Mutating a nanobody against phosphoribosyl-ATP pyrophosphatase

A tyrosine on one of the target's helices stood out in this binding site, touched by the nanobody's framework and CDR loops alike. The target was phosphoribosyl-ATP pyrophosphatase from Candidatus Kinetoplastibacterium. Every structure here, like every gain, loss or tie, was computed rather than measured.

Target sequence: MNNDNQKFSILSRLSNILEKRKPTKNSECEKSYVTSLLVKGPDSILKKIGEESTELVMAAKDGLTERIISETADLWFHCLVLLTYYGIRPEDIMHELERREGLSGIEEKENRYKNKDC

Starting nanobody: QVQLQESGGGLVQAGGSLRLSCAASGSTSSIGMMGWYRQAPGKQRELVAVIPGTNIDYADSVKGRFTISRDNAKNTVYLQMDSLRPEDTAVYYCNAARNYFSEEEYWGQGTQVTVSS

Here is the predicted structure of the unmutated complex.
Amino acid sequence: MNNDNQKFSILSRLSNILEKRKPTKNSECEKSYVTSLLVKGPDSILKKIGEESTELVMAAKDGLTERIISETADLWFHCLVLLTYYGIRPEDIMHELERREGLSGIEEKENRYKNKDC
Amino acid sequence: QVQLQESGGGLVQAGGSLRLSCAASGSTSSIGMMGWYRQAPGKQRELVAVIPGTNIDYADSVKGRFTISRDNAKNTVYLQMDSLRPEDTAVYYCNAARNYFSEEEYWGQGTQVTVSS
């Protein structure tokens, strides 16, 4: 088990499953929903992301917690399919988010310390 | 285990309609996705329509002409095919799975749809 992926192991595991669903070389056989998206991508995947985003907005406007969860999961799923299409791993996204959290936190502390000295 | 049985295929004139049915039996309580695929002569299998829980998805070539629906009480999925064209000629296969990520998918034996010009 790779310790770098432990805190996001579900997203890594799901991404591994999606990678197995990529079409084989010289084959456009649509043997599953995921494979059909990957064969027809990227426009098919982009359309689904737009649709799921709209459904999430509607669920949030209605205040329906179970629908918000399910529509968010559907959106995240199709985002994972898009990443898989481009050969991007969910760990890459998490590393980018960690970079933003750490850098912003460091800058905020330095600014507070300087203001106190003033 | 899940068994799928398609029915409703046949020969129809272009512009006509057919309704396919697929009844699921066995351990059906875990089925979260059902759909239809087709394979035309000399072509690879392609998705036609799927119900993956909350949203329905159609192949672009059938959108507006085909309608998928599901009766969970009967464990049955339907494909209403209207305005049929000769290029819709194919064996149509029912498919079922637990979810998007399931490696276990179930397939019917297929039903032939032939659309004459």

Residues are numbered sequentially along each chain, not by an antibody scheme. Initially, target Y33 lay against binder M33, V50, D57 and Y100. In CDR3, binder F101 rested on a hydrophobic patch of target L14, I17, L18 and F77, while CDR2 approached the acidic target residues E52 and D74. Each candidate was made by mutating the best nanobody so far, called the reference, and was compared with it.

1. With I56T in CDR2 and A97Q and E103L in CDR3, predicted affinity rose. Binder E103 had formed a salt bridge with target K20, whereas leucine lay against target I17, K20 and R21. Lysine and arginine have long hydrocarbon stems, which may explain why a nonpolar residue suited this spot. Binder Q97 only grazed the target, T56 made no lasting contact, and N55 lost its hydrogen bond to target E52. All three mutations entered the reference, their separate effects unknown.

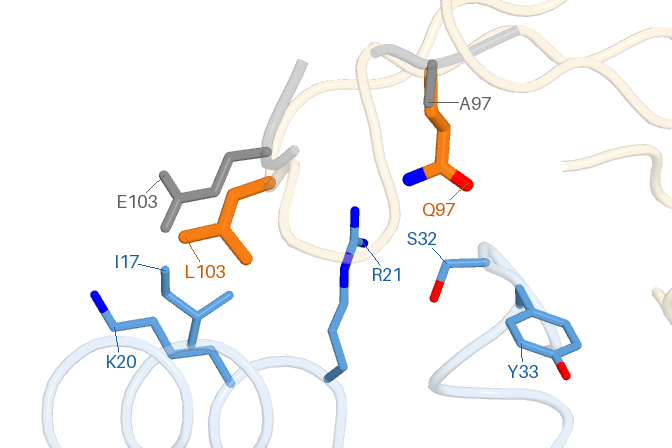
E103L and A97Q beside target I17, K20, R21, S32 and Y33, with old side chains gray, new ones orange and target residues blue. These views use one predicted model apiece and draw its polar contacts as dashes; the text follows the consensus of the predictions, so the two can differ.

2. Y100E, alone in CDR3, was predicted to improve binding. The tyrosine had leaned on target Y33 and F77, and the glutamate kept only the F77 contact. The gain belonged to this mutation, although the contacts did not explain it. E100 was carried forward.

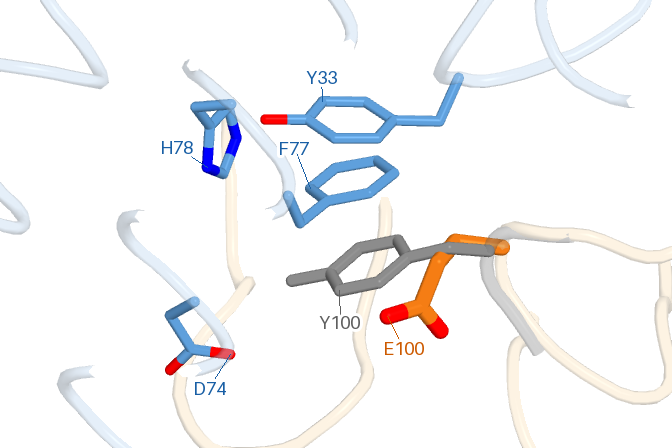
Y100E with target Y33, D74, F77 and H78.

3. Predicted affinity fell sharply with V50L and D57Y in CDR2 and L103F in CDR3. Binder V50 and D57 had both touched target Y33, with D57 also hydrogen-bonding to it and contacting target K48. Each replacement was larger, so crowding was a possible cause, but the candidate could not be placed reliably on the target. The reference stood.

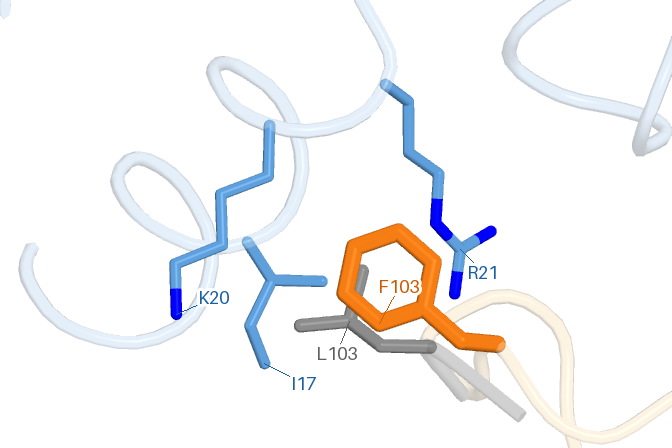
L103F with target I17, K20 and R21.

4. The combination of D57N, E100T and F101K was predicted to be very harmful and was dropped. No trustworthy complex emerged, leaving the new contacts unknown. Binder F101 had covered the hydrophobic patch, where burying a charged lysine would probably be costly, though the other mutations may have contributed.

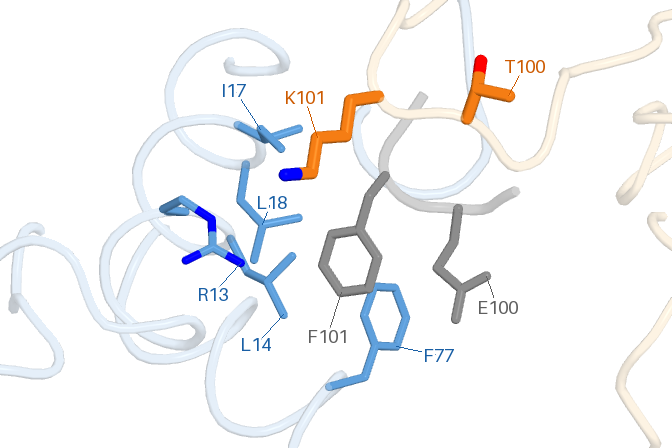
F101K and E100T, overlaid on the earlier pose, with target L14, I17, L18 and F77.

5. T54W in CDR2, together with E100D and S102M in CDR3, was predicted to impair binding severely. In the reference, binder T54 had no stable contact, E100 touched target F77, and S102 made a backbone hydrogen bond with target R21. Added bulk or a shorter acid might have disturbed the loops, but the modelled complex was too uncertain to tell. None was kept.

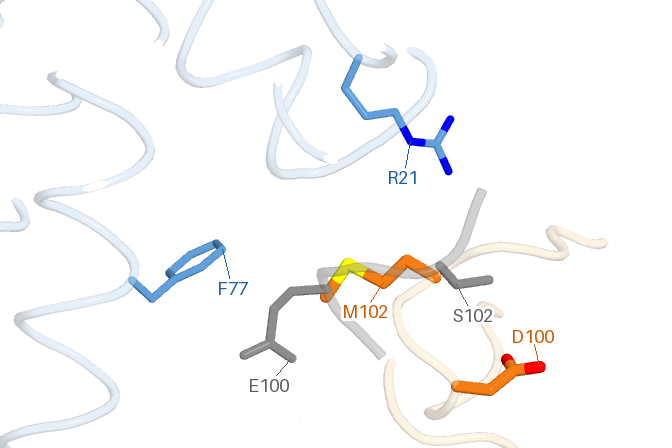
S102M and E100D, overlaid on the earlier pose, with target R21 and F77.

6. The candidate carrying N55Y in CDR2 and E100V and L103W in CDR3 showed a large fall in predicted affinity and was set aside. Binder N55 had hydrogen-bonded to target D74, and L103 had fitted against target I17, K20 and R21. Aromatic rings may have been too bulky at these positions, although there was no dependable pose to confirm it.

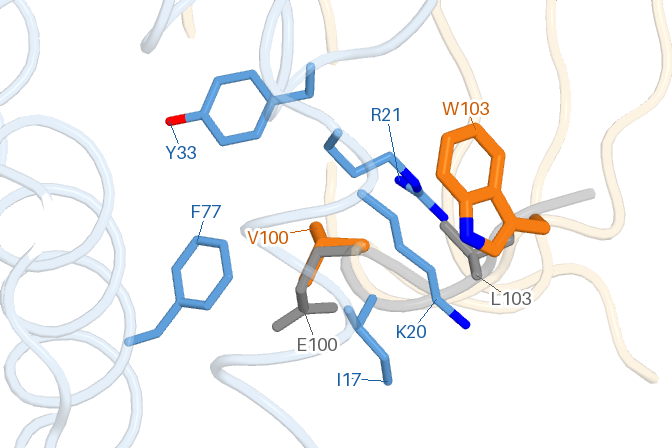
L103W and E100V with target I17, K20, R21, Y33 and F77.

7. I31L in CDR1, with P52G and N55K in CDR2, was predicted to be helpful. Where asparagine had offered a hydrogen bond to target D74, lysine formed salt bridges with target E52, E71 and D74, a natural match of charges. Binder positions 31 and 52 had no persistent contact before or after, but exchanging proline for glycine could have let CDR2 settle differently, so lysine could not take sole credit. This candidate became the reference.

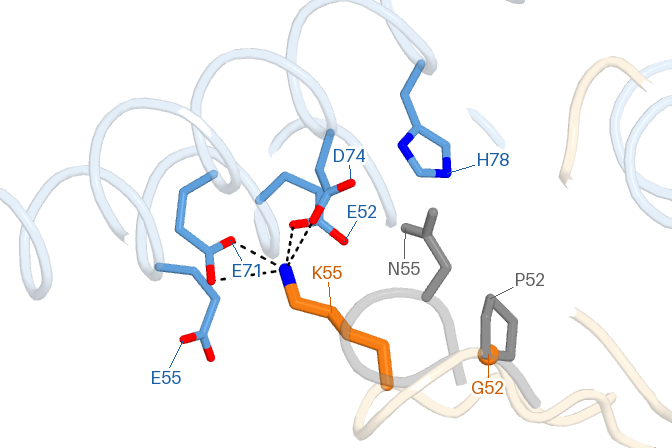
N55K and P52G with target E52, E55, E71, D74 and H78.

8. After D57G, E100I and S102G, predicted affinity fell steeply, and the reference was retained. Glycine removed the side chain that binder D57 had used against target Y33 and K48, and at position 102 it may have loosened the backbone that bonded to target R21. Isoleucine removed a negative charge near target D74, yet the candidate found no convincing placement.

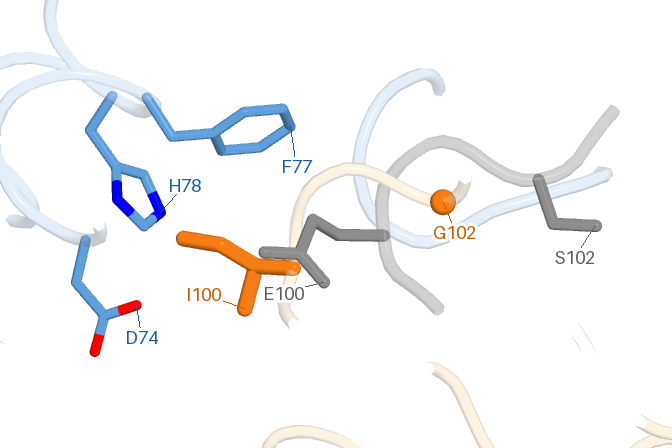
E100I and S102G with target D74, F77 and H78.

9. K55N, E100Y and L103E, all returns to starting residues, were predicted to impair binding greatly. The new contacts looked reasonable: binder N55 hydrogen-bonded to target K48 and E52, Y100 regained target Y33 and bonded to D74, and E103 paired with target K20. However, the lysine's salt bridges and the leucine's packing were gone, as was the salt bridge from binder E105 to target R21. The new contacts apparently did not compensate, and the candidate was discarded.

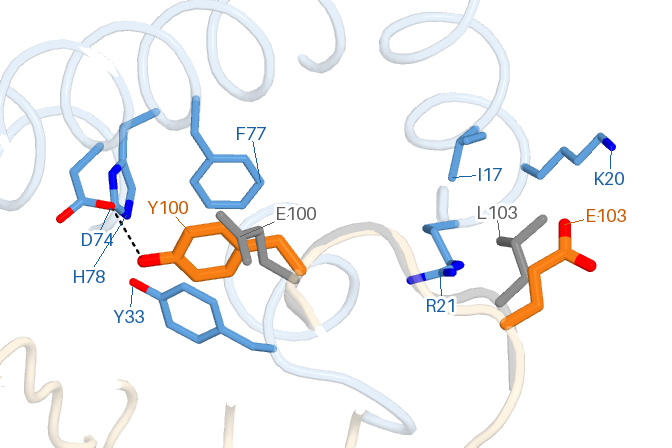
E100Y and L103E with target I17, K20, R21, Y33, D74 and F77.

10. Together, D57G, F101R and L103R were predicted to be highly harmful and were not adopted. The binding geometry was unresolved, but the old contacts suggested a cause. One arginine replaced the ring on target L14, L18 and F77, and the other would have brought positive charge toward target K20 and R21.

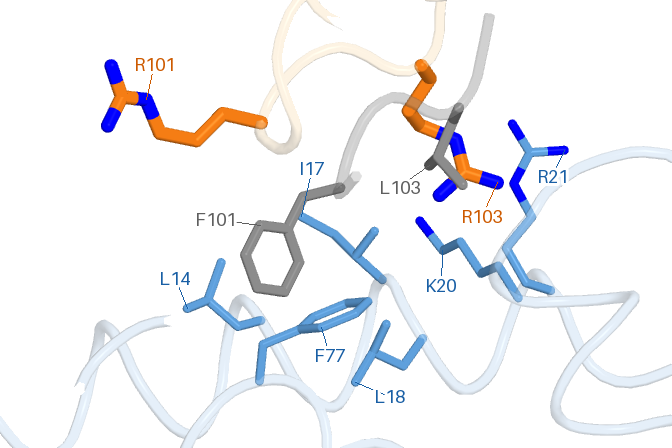
F101R and L103R, overlaid on the earlier pose, with target L14, I17, L18, K20, R21 and F77.

11. With T56Q in CDR2 and F101I and E104D in CDR3, predicted affinity fell far below that of the reference, which stayed in place. Isoleucine still reached target L14 and F77 but missed L18, suggesting that the patch needed phenylalanine's size and shape as well as its hydrophobicity. Other losses may have mattered too: binder positions 56 and 104 gave up faint contacts, and D57 lost its hydrogen bond to target Y33 and its contact with target K48.

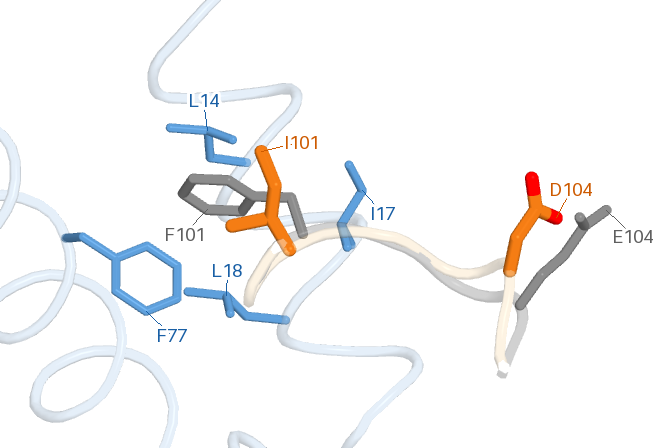
F101I and E104D with target L14, I17, L18 and F77.

12. The CDR3 mutations S102G, E104K and E105D were predicted to impair binding heavily and were left behind. The original residues had all faced target R21: S102 through a backbone hydrogen bond, E104 through a glancing touch and E105 through a salt bridge. A looser backbone, a reversed charge and a shorter acid could each have upset this arrangement, though no reliable structure showed how.

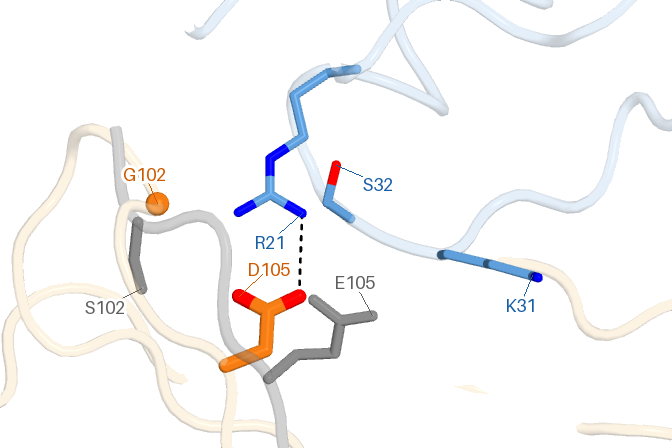
E105D and S102G with target R21, K31 and S32.

13. D57R, E100V and S102Q brought a steep fall in predicted affinity, leaving the reference unchanged. Binder D57 had sat against target Y33 and K48, where a long, positive arginine might be crowded or repelled. With both CDR3 positions also altered and the pose uncertain, that remained an inference.

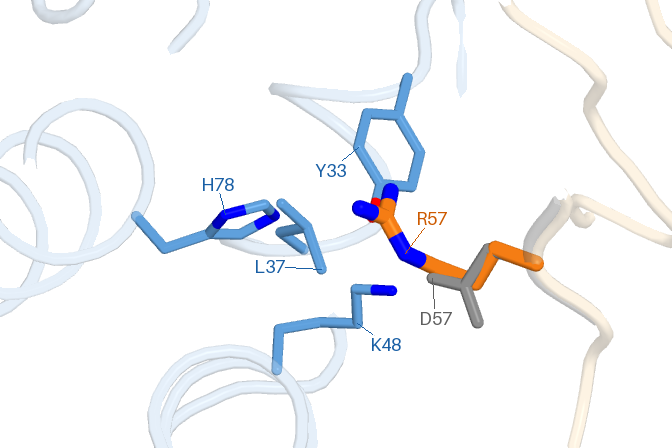
D57R, overlaid on the earlier pose, with target Y33, L37, K48 and H78.

14. K55N, Q97A and E100Y, again all starting residues, were predicted to be harmful and were not kept. Binder N55 made hydrogen bonds in place of salt bridges, A97 lost glutamine's light contacts, and Y100 lay against target Y33 and F77. The loss was smaller than for candidate 9, which carried L103E instead of Q97A, suggesting that binder L103 mattered more than Q97.

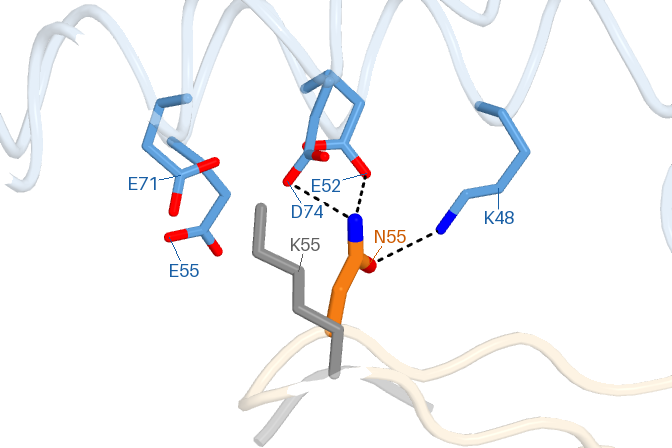
K55N with target K48, E52, E55, E71 and D74.

15. Predicted affinity fell a long way with K55Y, F101L and L103Y, so the reference held. The mutations removed the charge facing the target's acidic cluster, took the aromatic ring off its hydrophobic patch and added a ring where leucine had met target I17, K20 and R21. Without a credible model of the complex, the new contacts could not be assessed.

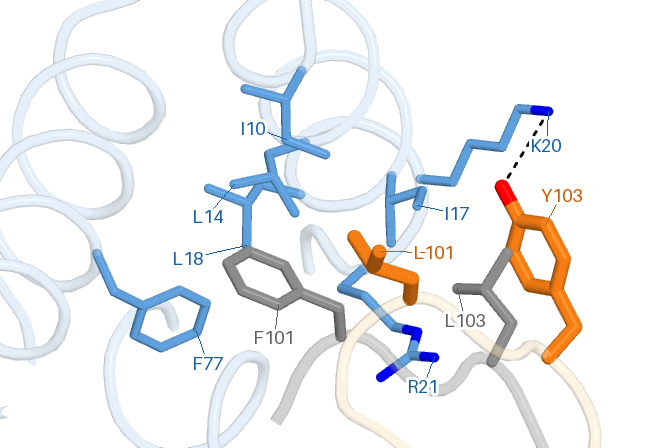
F101L and L103Y with target L14, I17, L18, K20, R21 and F77.

16. G32N in CDR1, K55S in CDR2 and R98K in CDR3 were predicted to be harmless, with no clear gain to displace the reference. Binder positions 32 and 98 made no sustained contact in either form, and serine merely brushed target E52 and D74. Losing the lysine's salt bridges at so little apparent cost suggested that they were dispensable, unless the other mutations compensated.

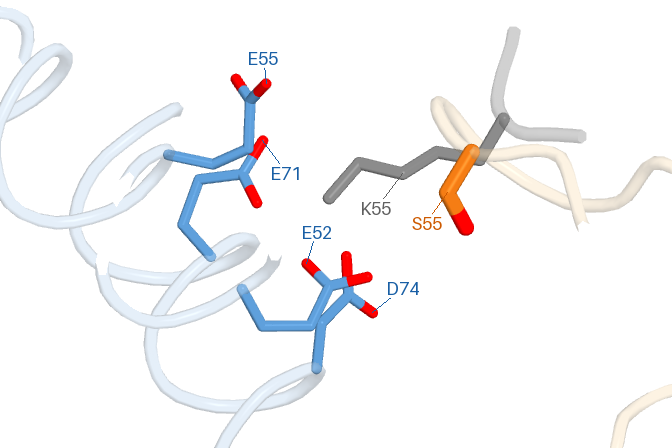
K55S with target E52, E55, E71 and D74.

The best design overall was candidate 7, which carried I31L, P52G, N55K, I56T, A97Q, Y100E and E103L. Its predicted affinity was far above that of the start, and its interface was modelled with moderate confidence.

Final nanobody: QVQLQESGGGLVQAGGSLRLSCAASGSTSSLGMMGWYRQAPGKQRELVAVIGGTKTDYADSVKGRFTISRDNAKNTVYLQMDSLRPEDTAVYYCNAQRNEFSLEEYWGQGTQVTVSS

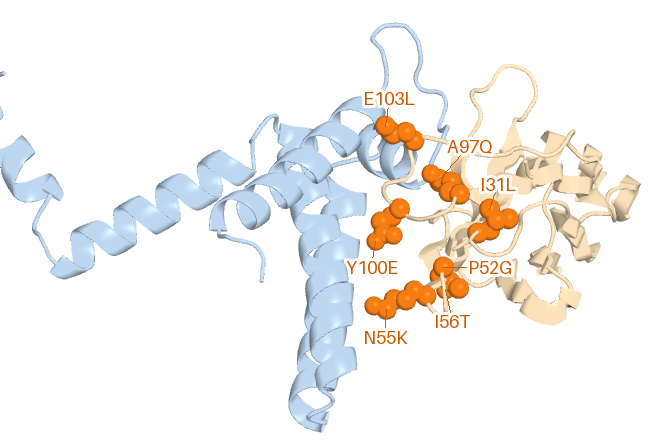
The final complex, with the target pale blue, the binder pale orange and side chains that differ from the start as orange spheres.

Against this target, the predictions favored a CDR3 with phenylalanine at 101 on target L14, L18 and F77, and leucine at 103 along target I17, K20 and R21. Glutamate was preferred to tyrosine at binder position 100, the only mutation tested alone. The leading designs also kept binder S102 and E105 at target R21, and M33, V50 and D57 around target Y33. Framework residues Y37, R45 and L47 held the target loop around E30 but were never varied. At binder position 55, lysine complemented the acidic cluster, although serine was tolerated in one combination.

The predictions disfavored candidates that replaced binder F101 or D57, put a charge or an aromatic ring at 103, or altered E100 or S102. Those losses all came from combined mutations, so each is a caution about a position, not proof of its individual effect.